# Shaping a nanobody against DhaM

The starting design is a nanobody set against a largely helical face of its target, DhaM from Alicyclobacillus, the phosphoryl donor subunit of dihydroxyacetone kinase. All structures and binding effects here reflect how a computer model predicts and rates the interface; none is measured.

Target sequence: MDGAGIVIVSHSGKLSTGLAELLHQVAPNVQVAVASASSETLGTSAESIRSAIFEMPQSHHVIVLFDLGSSLLNAEVALELLDSATQARVHLVDAPLVEGAVAAAVALQSGLSWEEAVRQAQSARMTPKIAT

Starting nanobody: QVQLVESGGGLVQAGGSLRLSCTASGRTSDIDVVAWFRQAPGKERDRVSAILTSEPDTWYHDSVKGRFTISRDNAKNTVYLQMNSLKPEDTAVYYCAAKDLSSRRLSEGRRYWGQGTQVTVSS

This is the structural model for those sequences.
Amino acid sequence: MDGAGIVIVSHSGKLSTGLAELLHQVAPNVQVAVASASSETLGTSAESIRSAIFEMPQSHHVIVLFDLGSSLLNAEVALELLDSATQARVHLVDAPLVEGAVAAAVALQSGLSWEEAVRQAQSARMTPKIAT
Amino acid sequence: QVQLVESGGGLVQAGGSLRLSCTASGRTSDIDVVAWFRQAPGKERDRVSAILTSEPDTWYHDSVKGRFTISRDNAKNTVYLQMNSLKPEDTAVYYCAAKDLSSRRLSEGRRYWGQGTQVTVSS
Repeated sequence: MDGAGIVIVSHSGKLSTGLAELLHQVAPNVQVAVASASSETLGTSAESIRSAIFEMPQSHHVIVLFDLGSSLLNAEVALELLDSATQARVHLVDAPLVEGAVAAAVALQSGLSWEEAVRQAQSARMTPKIAT
Repeated sequence: QVQLVESGGGLVQAGGSLRLSCTASGRTSDIDVVAWFRQAPGKERDRVSAILTSEPDTWYHDSVKGRFTISRDNAKNTVYLQMNSLKPEDTAVYYCAAKDLSSRRLSEGRRYWGQGTQVTVSS
């Protein structure tokens, strides 16, 4: 099975760094990188995201999680500025940032495939924190 | 809708140069990225270079870096690919593609393709 890592894209460096630290505690063998989604330019944010993707081995899939819709736009620009082979192994996942990142990281730490890690991150959208 | 028309392809000897043009029409204000792809016989289509429409940022595949230059003229809705020091390995159909990344609420990003232009580099 191909390995996988997680890239966290956030407008807040403190938020992304803190989340990466949490992921390291619960999933110490999963590679995690952080990228800045800046309000300056699309190109600056795209370069940060591309750099985080390249921290991952070329044999790995990359699960990208983001805090806001504008971070998604920045990630989409980054993907358009990559070769086709790299783009094919990068997956933008629409999930709540914290819950989705934890679900993906735990799945990968447990030896599940990147496809299953993505599915588990996405399912966090449907999981309320308060049971009635 | 967006229509893309490529031009500038042809036959050239190794070491030569060509300039490809991609002119867009239609709803071009929604386009965020223009890219050149190429497809050699028996191969999959692969991205060669890309340029943002609103910022100076560009990207090049390693196989063309230093030899190819992408540029744009927004007043003409045209993106260019200057191809220098051409090699037989550059022989392919070159496609222009444009993508709208701003339509997150209504649709996923949409890519539009031109018809392609043949580039043949003889040794």

Numbering runs sequentially along each chain, without an antibody scheme. Binder residues Arg47 (framework), Lys99 and Arg111 (CDR3) form salt bridges with target Glu80, while binder Val33 and Leu101 pack against it. In CDR2, Leu52 meets target Val77 and Leu81, Trp59 lies along target Leu81 to Asp83, and Glu55 and Asp57 sit by target Gly43. Framework Asp46 hydrogen-bonds to target Ser84.

Each variant is compared with the reference, the best design so far.

## 1. A50Y

Problem: What happens when A50Y replaces a small CDR2 alanine with tyrosine?

Solution: The variant ranks far worse. Binder Ala50 only grazes target Glu80 and Leu81, and with tyrosine the model finds no reliable placement for the nanobody. There is probably too little room for a ring.

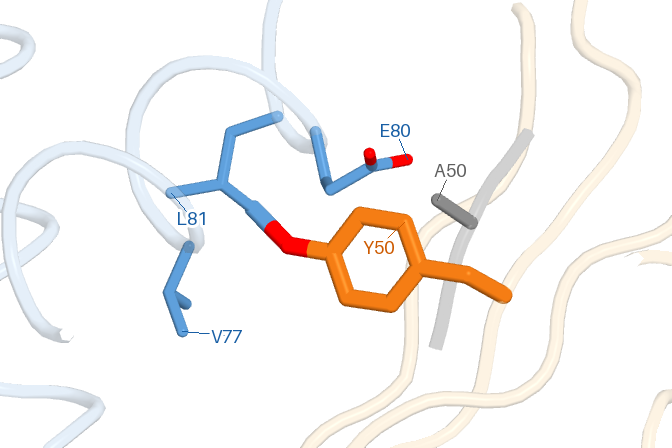
A50Y, with the old side chain gray, the new one orange, and target Val77, Glu80 and Leu81 blue. These views use one predicted model apiece and draw its polar contacts as dashes; the text counts only contacts that most of the models share.

## 2. K99R

Problem: K99R exchanges one positive residue for another in CDR3. How does it fare?

Solution: By the model, binding is far less likely. Binder Lys99 packs against target Glu80 and pairs with its charge, but arginine yields no dependable pose. Charge alone seems insufficient: the broader guanidinium group may not fit.

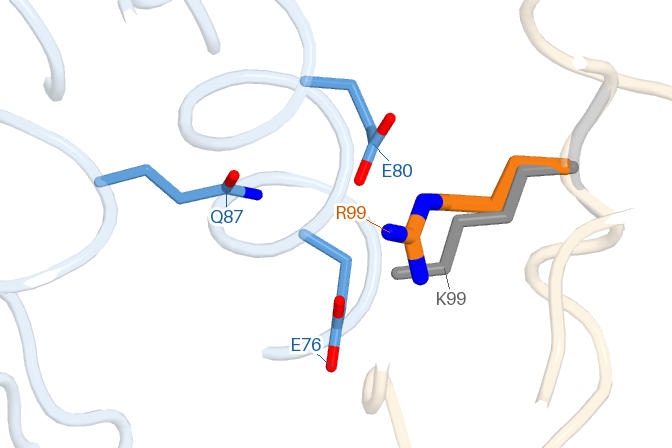
K99R laid onto the earlier pose, with target Glu76, Glu80 and Gln87.

## 3. R104L

Problem: What follows when R104L makes a CDR3 arginine hydrophobic?

Solution: It ranks far worse. Binder Arg104 merely brushes target Leu72, yet leucine leaves the pose uncertain. That faint contact does not explain so large a loss.

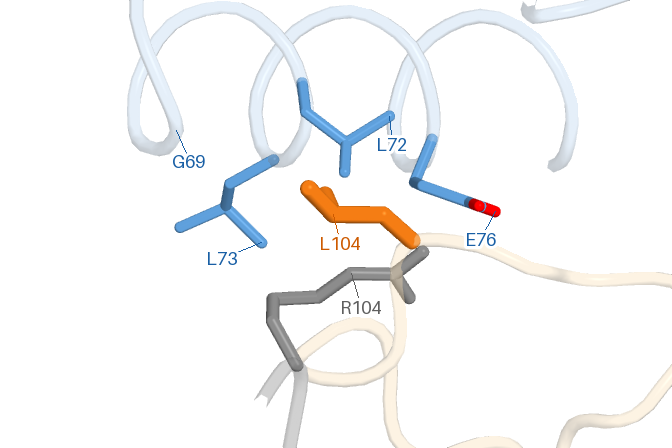
R104L laid onto the earlier pose, near target Leu72, Leu73 and Glu76.

## 4. W59Y

Problem: W59Y trades a CDR2 tryptophan for a smaller aromatic residue. Which does the model prefer?

Solution: Tyrosine ranks better, and W59Y joins the reference. Both rings lie against target Leu81, Leu82 and Asp83, but the hydrogen bond moves from the backbone of Leu81 to that of Asp83. Binder Arg47 also gains a hydrogen bond to target Glu80's backbone. The slimmer ring may let the surfaces settle together while its hydroxyl reaches along the target loop.

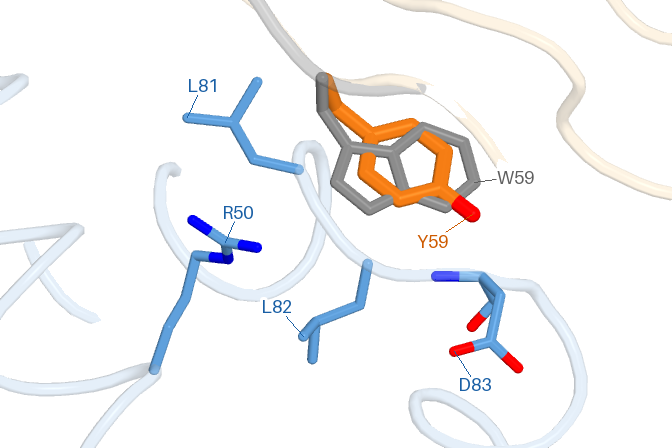
W59Y beside target Leu81, Leu82 and Asp83.

## 5. Y59Q

Problem: How does Y59Q, a flexible amide at the same position, compare?

Solution: This variant ranks far worse. The nanobody adopts a different pose, in which Gln59 meets target Leu42 and Leu73 instead of Leu81 to Asp83. Glutamine can hydrogen-bond, but lacks the flat face that apparently holds tyrosine in place.

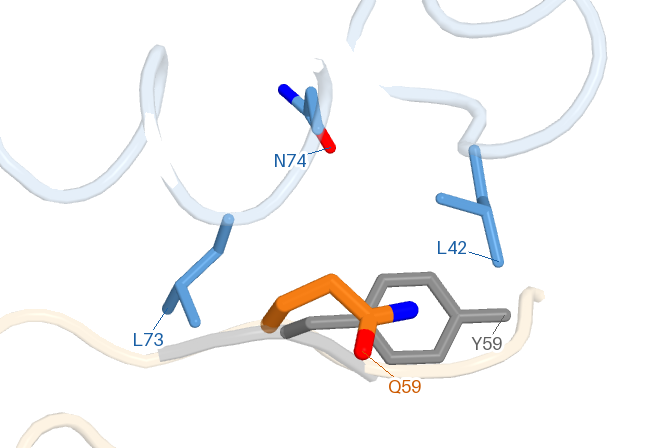
Y59Q with the old binder laid onto the new pose, near target Leu42, Leu73 and Asn74.

## 6. R104Y

Problem: R104Y puts an aromatic ring into CDR3. What is the effect?

Solution: The model rates binding less likely. In the current reference, binder Arg104 rests against target Glu76 and forms a salt bridge with it. Tyrosine touches target Gly69 instead, which apparently does not repay the lost charge pair.

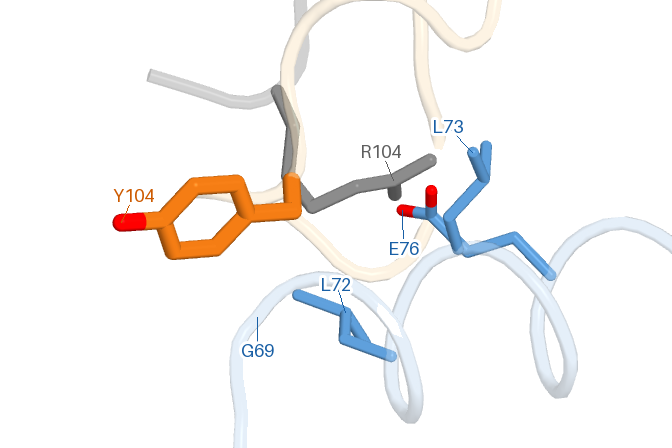
R104Y among target Gly69, Leu72, Leu73 and Glu76.

## 7. Y59S

Problem: Y59S keeps a hydroxyl in CDR2 and removes the ring. Where does it rank?

Solution: It ranks far worse, with no trustworthy pose. Serine is probably too short to cover target Leu81 and Leu82 or reach the Asp83 backbone as tyrosine does.

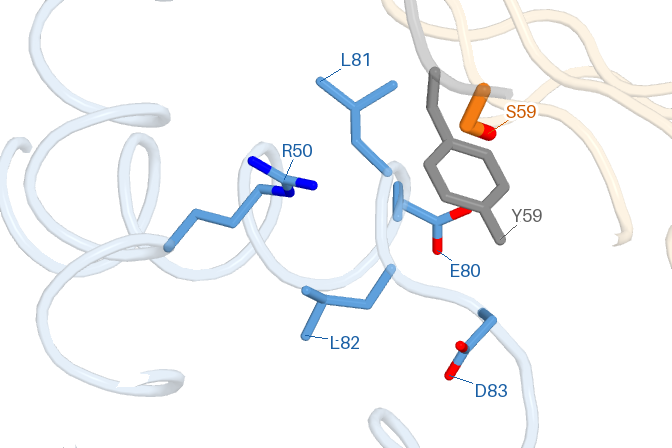
Y59S with target Glu80, Leu81, Leu82 and Asp83.

## 8. R111G

Problem: What does R111G, which removes a CDR3 side chain, do?

Solution: Predicted binding becomes far less likely. Glycine cannot make binder Arg111's salt bridge to target Glu80, and no clear pose emerges. Added loop flexibility may compound the loss of charge.

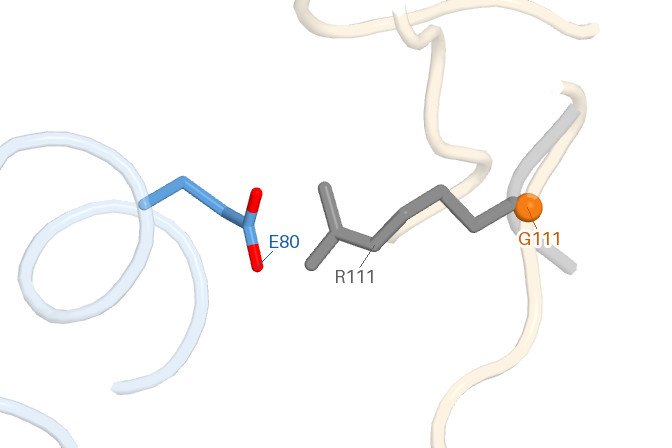
R111G laid onto the earlier pose, with target Glu80.

## 9. K99I

Problem: How does CDR3 respond to K99I, a branched hydrophobic replacement?

Solution: The variant ranks far worse and cannot be placed reliably. Lysine offers target Glu80 both a hydrocarbon stem and a charged tip. Isoleucine offers only hydrocarbon, probably leaving the carboxylate short of a partner.

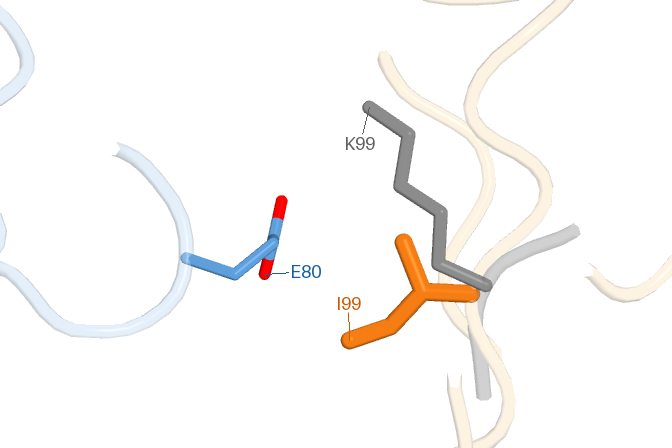
K99I beside target Glu80.

## 10. R104E

Problem: R104E reverses a charge in CDR3. What results?

Solution: Binding is far less likely, by the model, and the pose is unresolved. Where arginine pairs with target Glu76, glutamate would be expected to repel it.

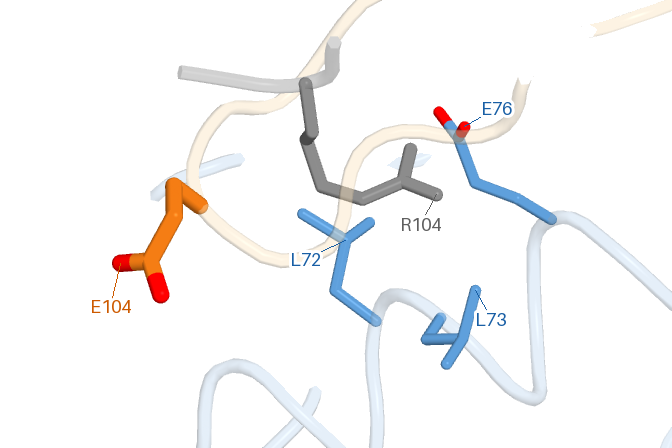
R104E laid onto the earlier pose, with target Leu72, Leu73 and Glu76.

## 11. D57W

Problem: D57W gives CDR2 a broad aromatic surface in place of an acid. How does it compare?

Solution: It ranks far worse. Binder Asp57 sits against target Gly43, whereas tryptophan gives no convincing pose. Packing against glycine means approaching the backbone closely, which may leave no space for an indole.

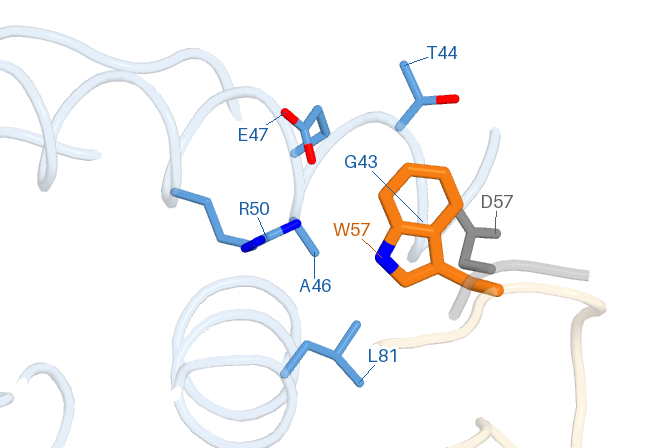
D57W near target Gly43, Thr44, Glu47 and Arg50.

## 12. R104H

Problem: What happens with R104H, which places an imidazole in CDR3?

Solution: The variant ranks worse. The salt bridge to target Glu76 disappears, and histidine makes no lasting contact with the target. Being shorter and mostly neutral, it probably lacks both reach and charge.

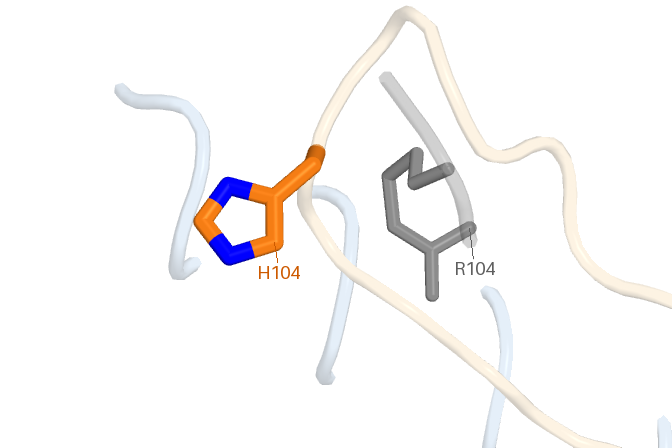
R104H with the old binder laid onto the new pose and no target residue near enough to draw.

## 13. K99Y

Problem: K99Y swaps the CDR3 lysine for a ring with a polar tip. How does that rank?

Solution: Far worse than the reference, and without a credible pose. A hydroxyl could in principle hydrogen-bond to target Glu80, but the bulky, neutral tyrosine seems a poor substitute for lysine's salt bridge.

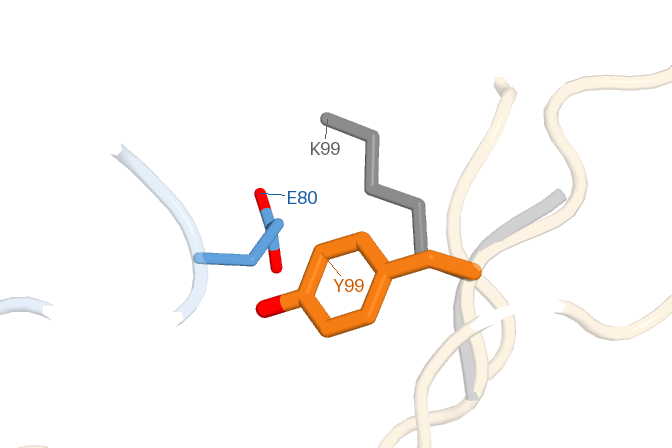
K99Y laid onto the earlier pose, with target Glu80.

## 14. K99L

Problem: What about K99L, whose side chain branches farther from the backbone than isoleucine's?

Solution: The model finds it far less likely to bind and settles on no pose. Leucine cannot pair with the charge of target Glu80. Together, the substitutions here suggest a need for both positive charge and a slender shape.

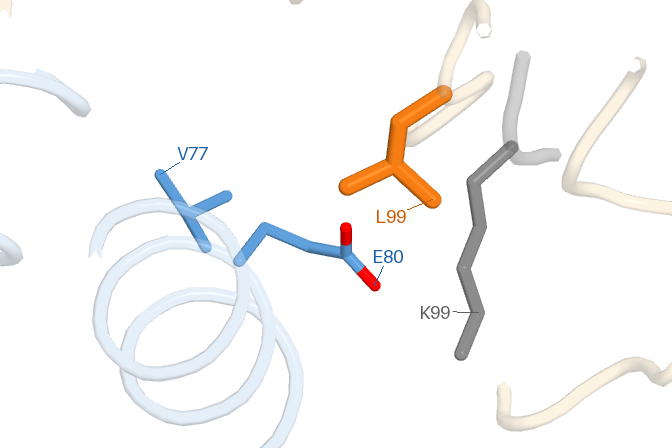
K99L beside target Val77 and Glu80.

## 15. Y59V

Problem: How does Y59V, a compact hydrophobic option in CDR2, fare?

Solution: It ranks far worse. The pose changes, and valine lies against target Glu47, Val77 and Leu81, without tyrosine's contacts to Leu82 and Asp83. Hydrophobicity alone appears not to secure that target loop.

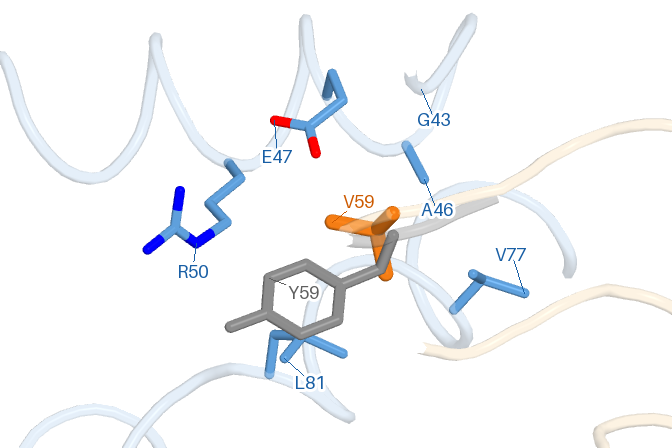
Y59V with the old binder laid onto the new pose, near target Glu47, Val77 and Leu81.

## 16. D57T

Problem: D57T replaces the CDR2 aspartate with a neutral residue of similar size. What changes?

Solution: The variant ranks better and becomes the reference. Threonine rests on target Gly43, as aspartate does, while binder Leu52 loses contact with target Leu81 and binder Glu55 with target Thr41. These contacts do not explain the gain. Shedding a negative charge near an acidic surface, without adding much bulk, may help.

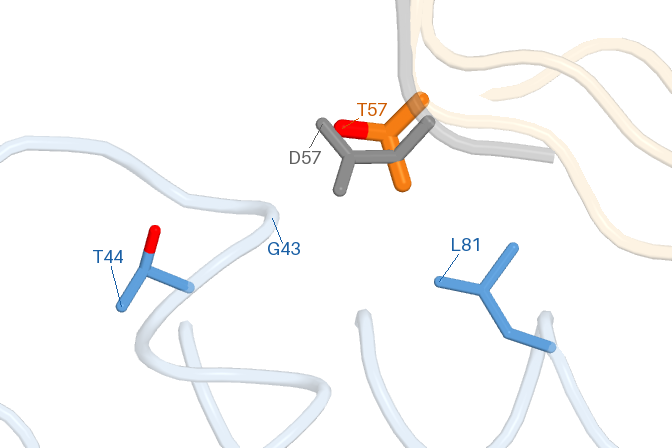
D57T with target Gly43, Thr44 and Leu81.

## What this target wants

The best design carries W59Y+D57T and ranks far better than the start, with a confidently predicted interface.

Final nanobody: QVQLVESGGGLVQAGGSLRLSCTASGRTSDIDVVAWFRQAPGKERDRVSAILTSEPTTYYHDSVKGRFTISRDNAKNTVYLQMNSLKPEDTAVYYCAAKDLSSRRLSEGRRYWGQGTQVTVSS

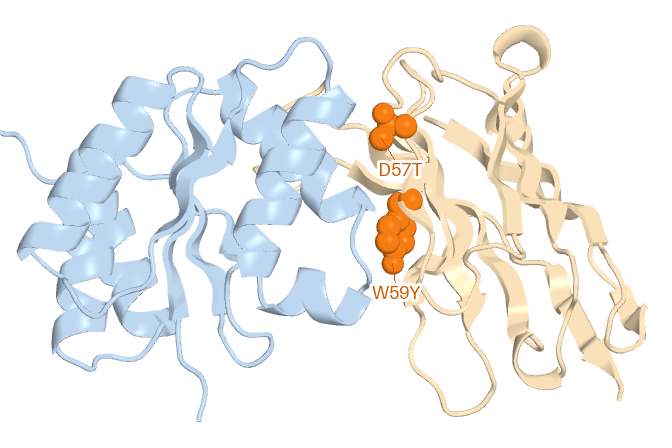
The final complex, with the target pale blue, the binder pale orange, and the W59Y+D57T side chains as orange spheres.

The predictions favor positive charge facing the target's acidic helix: binder Arg47, Lys99 and Arg111 around target Glu80, and binder Arg104 at target Glu76. In CDR2, they favor an aromatic residue at position 59, preferably tyrosine, along target Leu81 to Asp83. Small residues suit binder positions 50 and 57, namely alanine and neutral threonine.

Binder Leu52 and Leu101 cover target Val77, while binder Asp46 and Glu55 hydrogen-bond to target Ser84 and the Leu42–Gly43 backbone, respectively. These contacts persist, though no variant tests them.

The predictions disfavor large rings at binder positions 50 and 57, losing the ring at 59, removing the positive charge at 104 or 111, and replacing Lys99, even with arginine.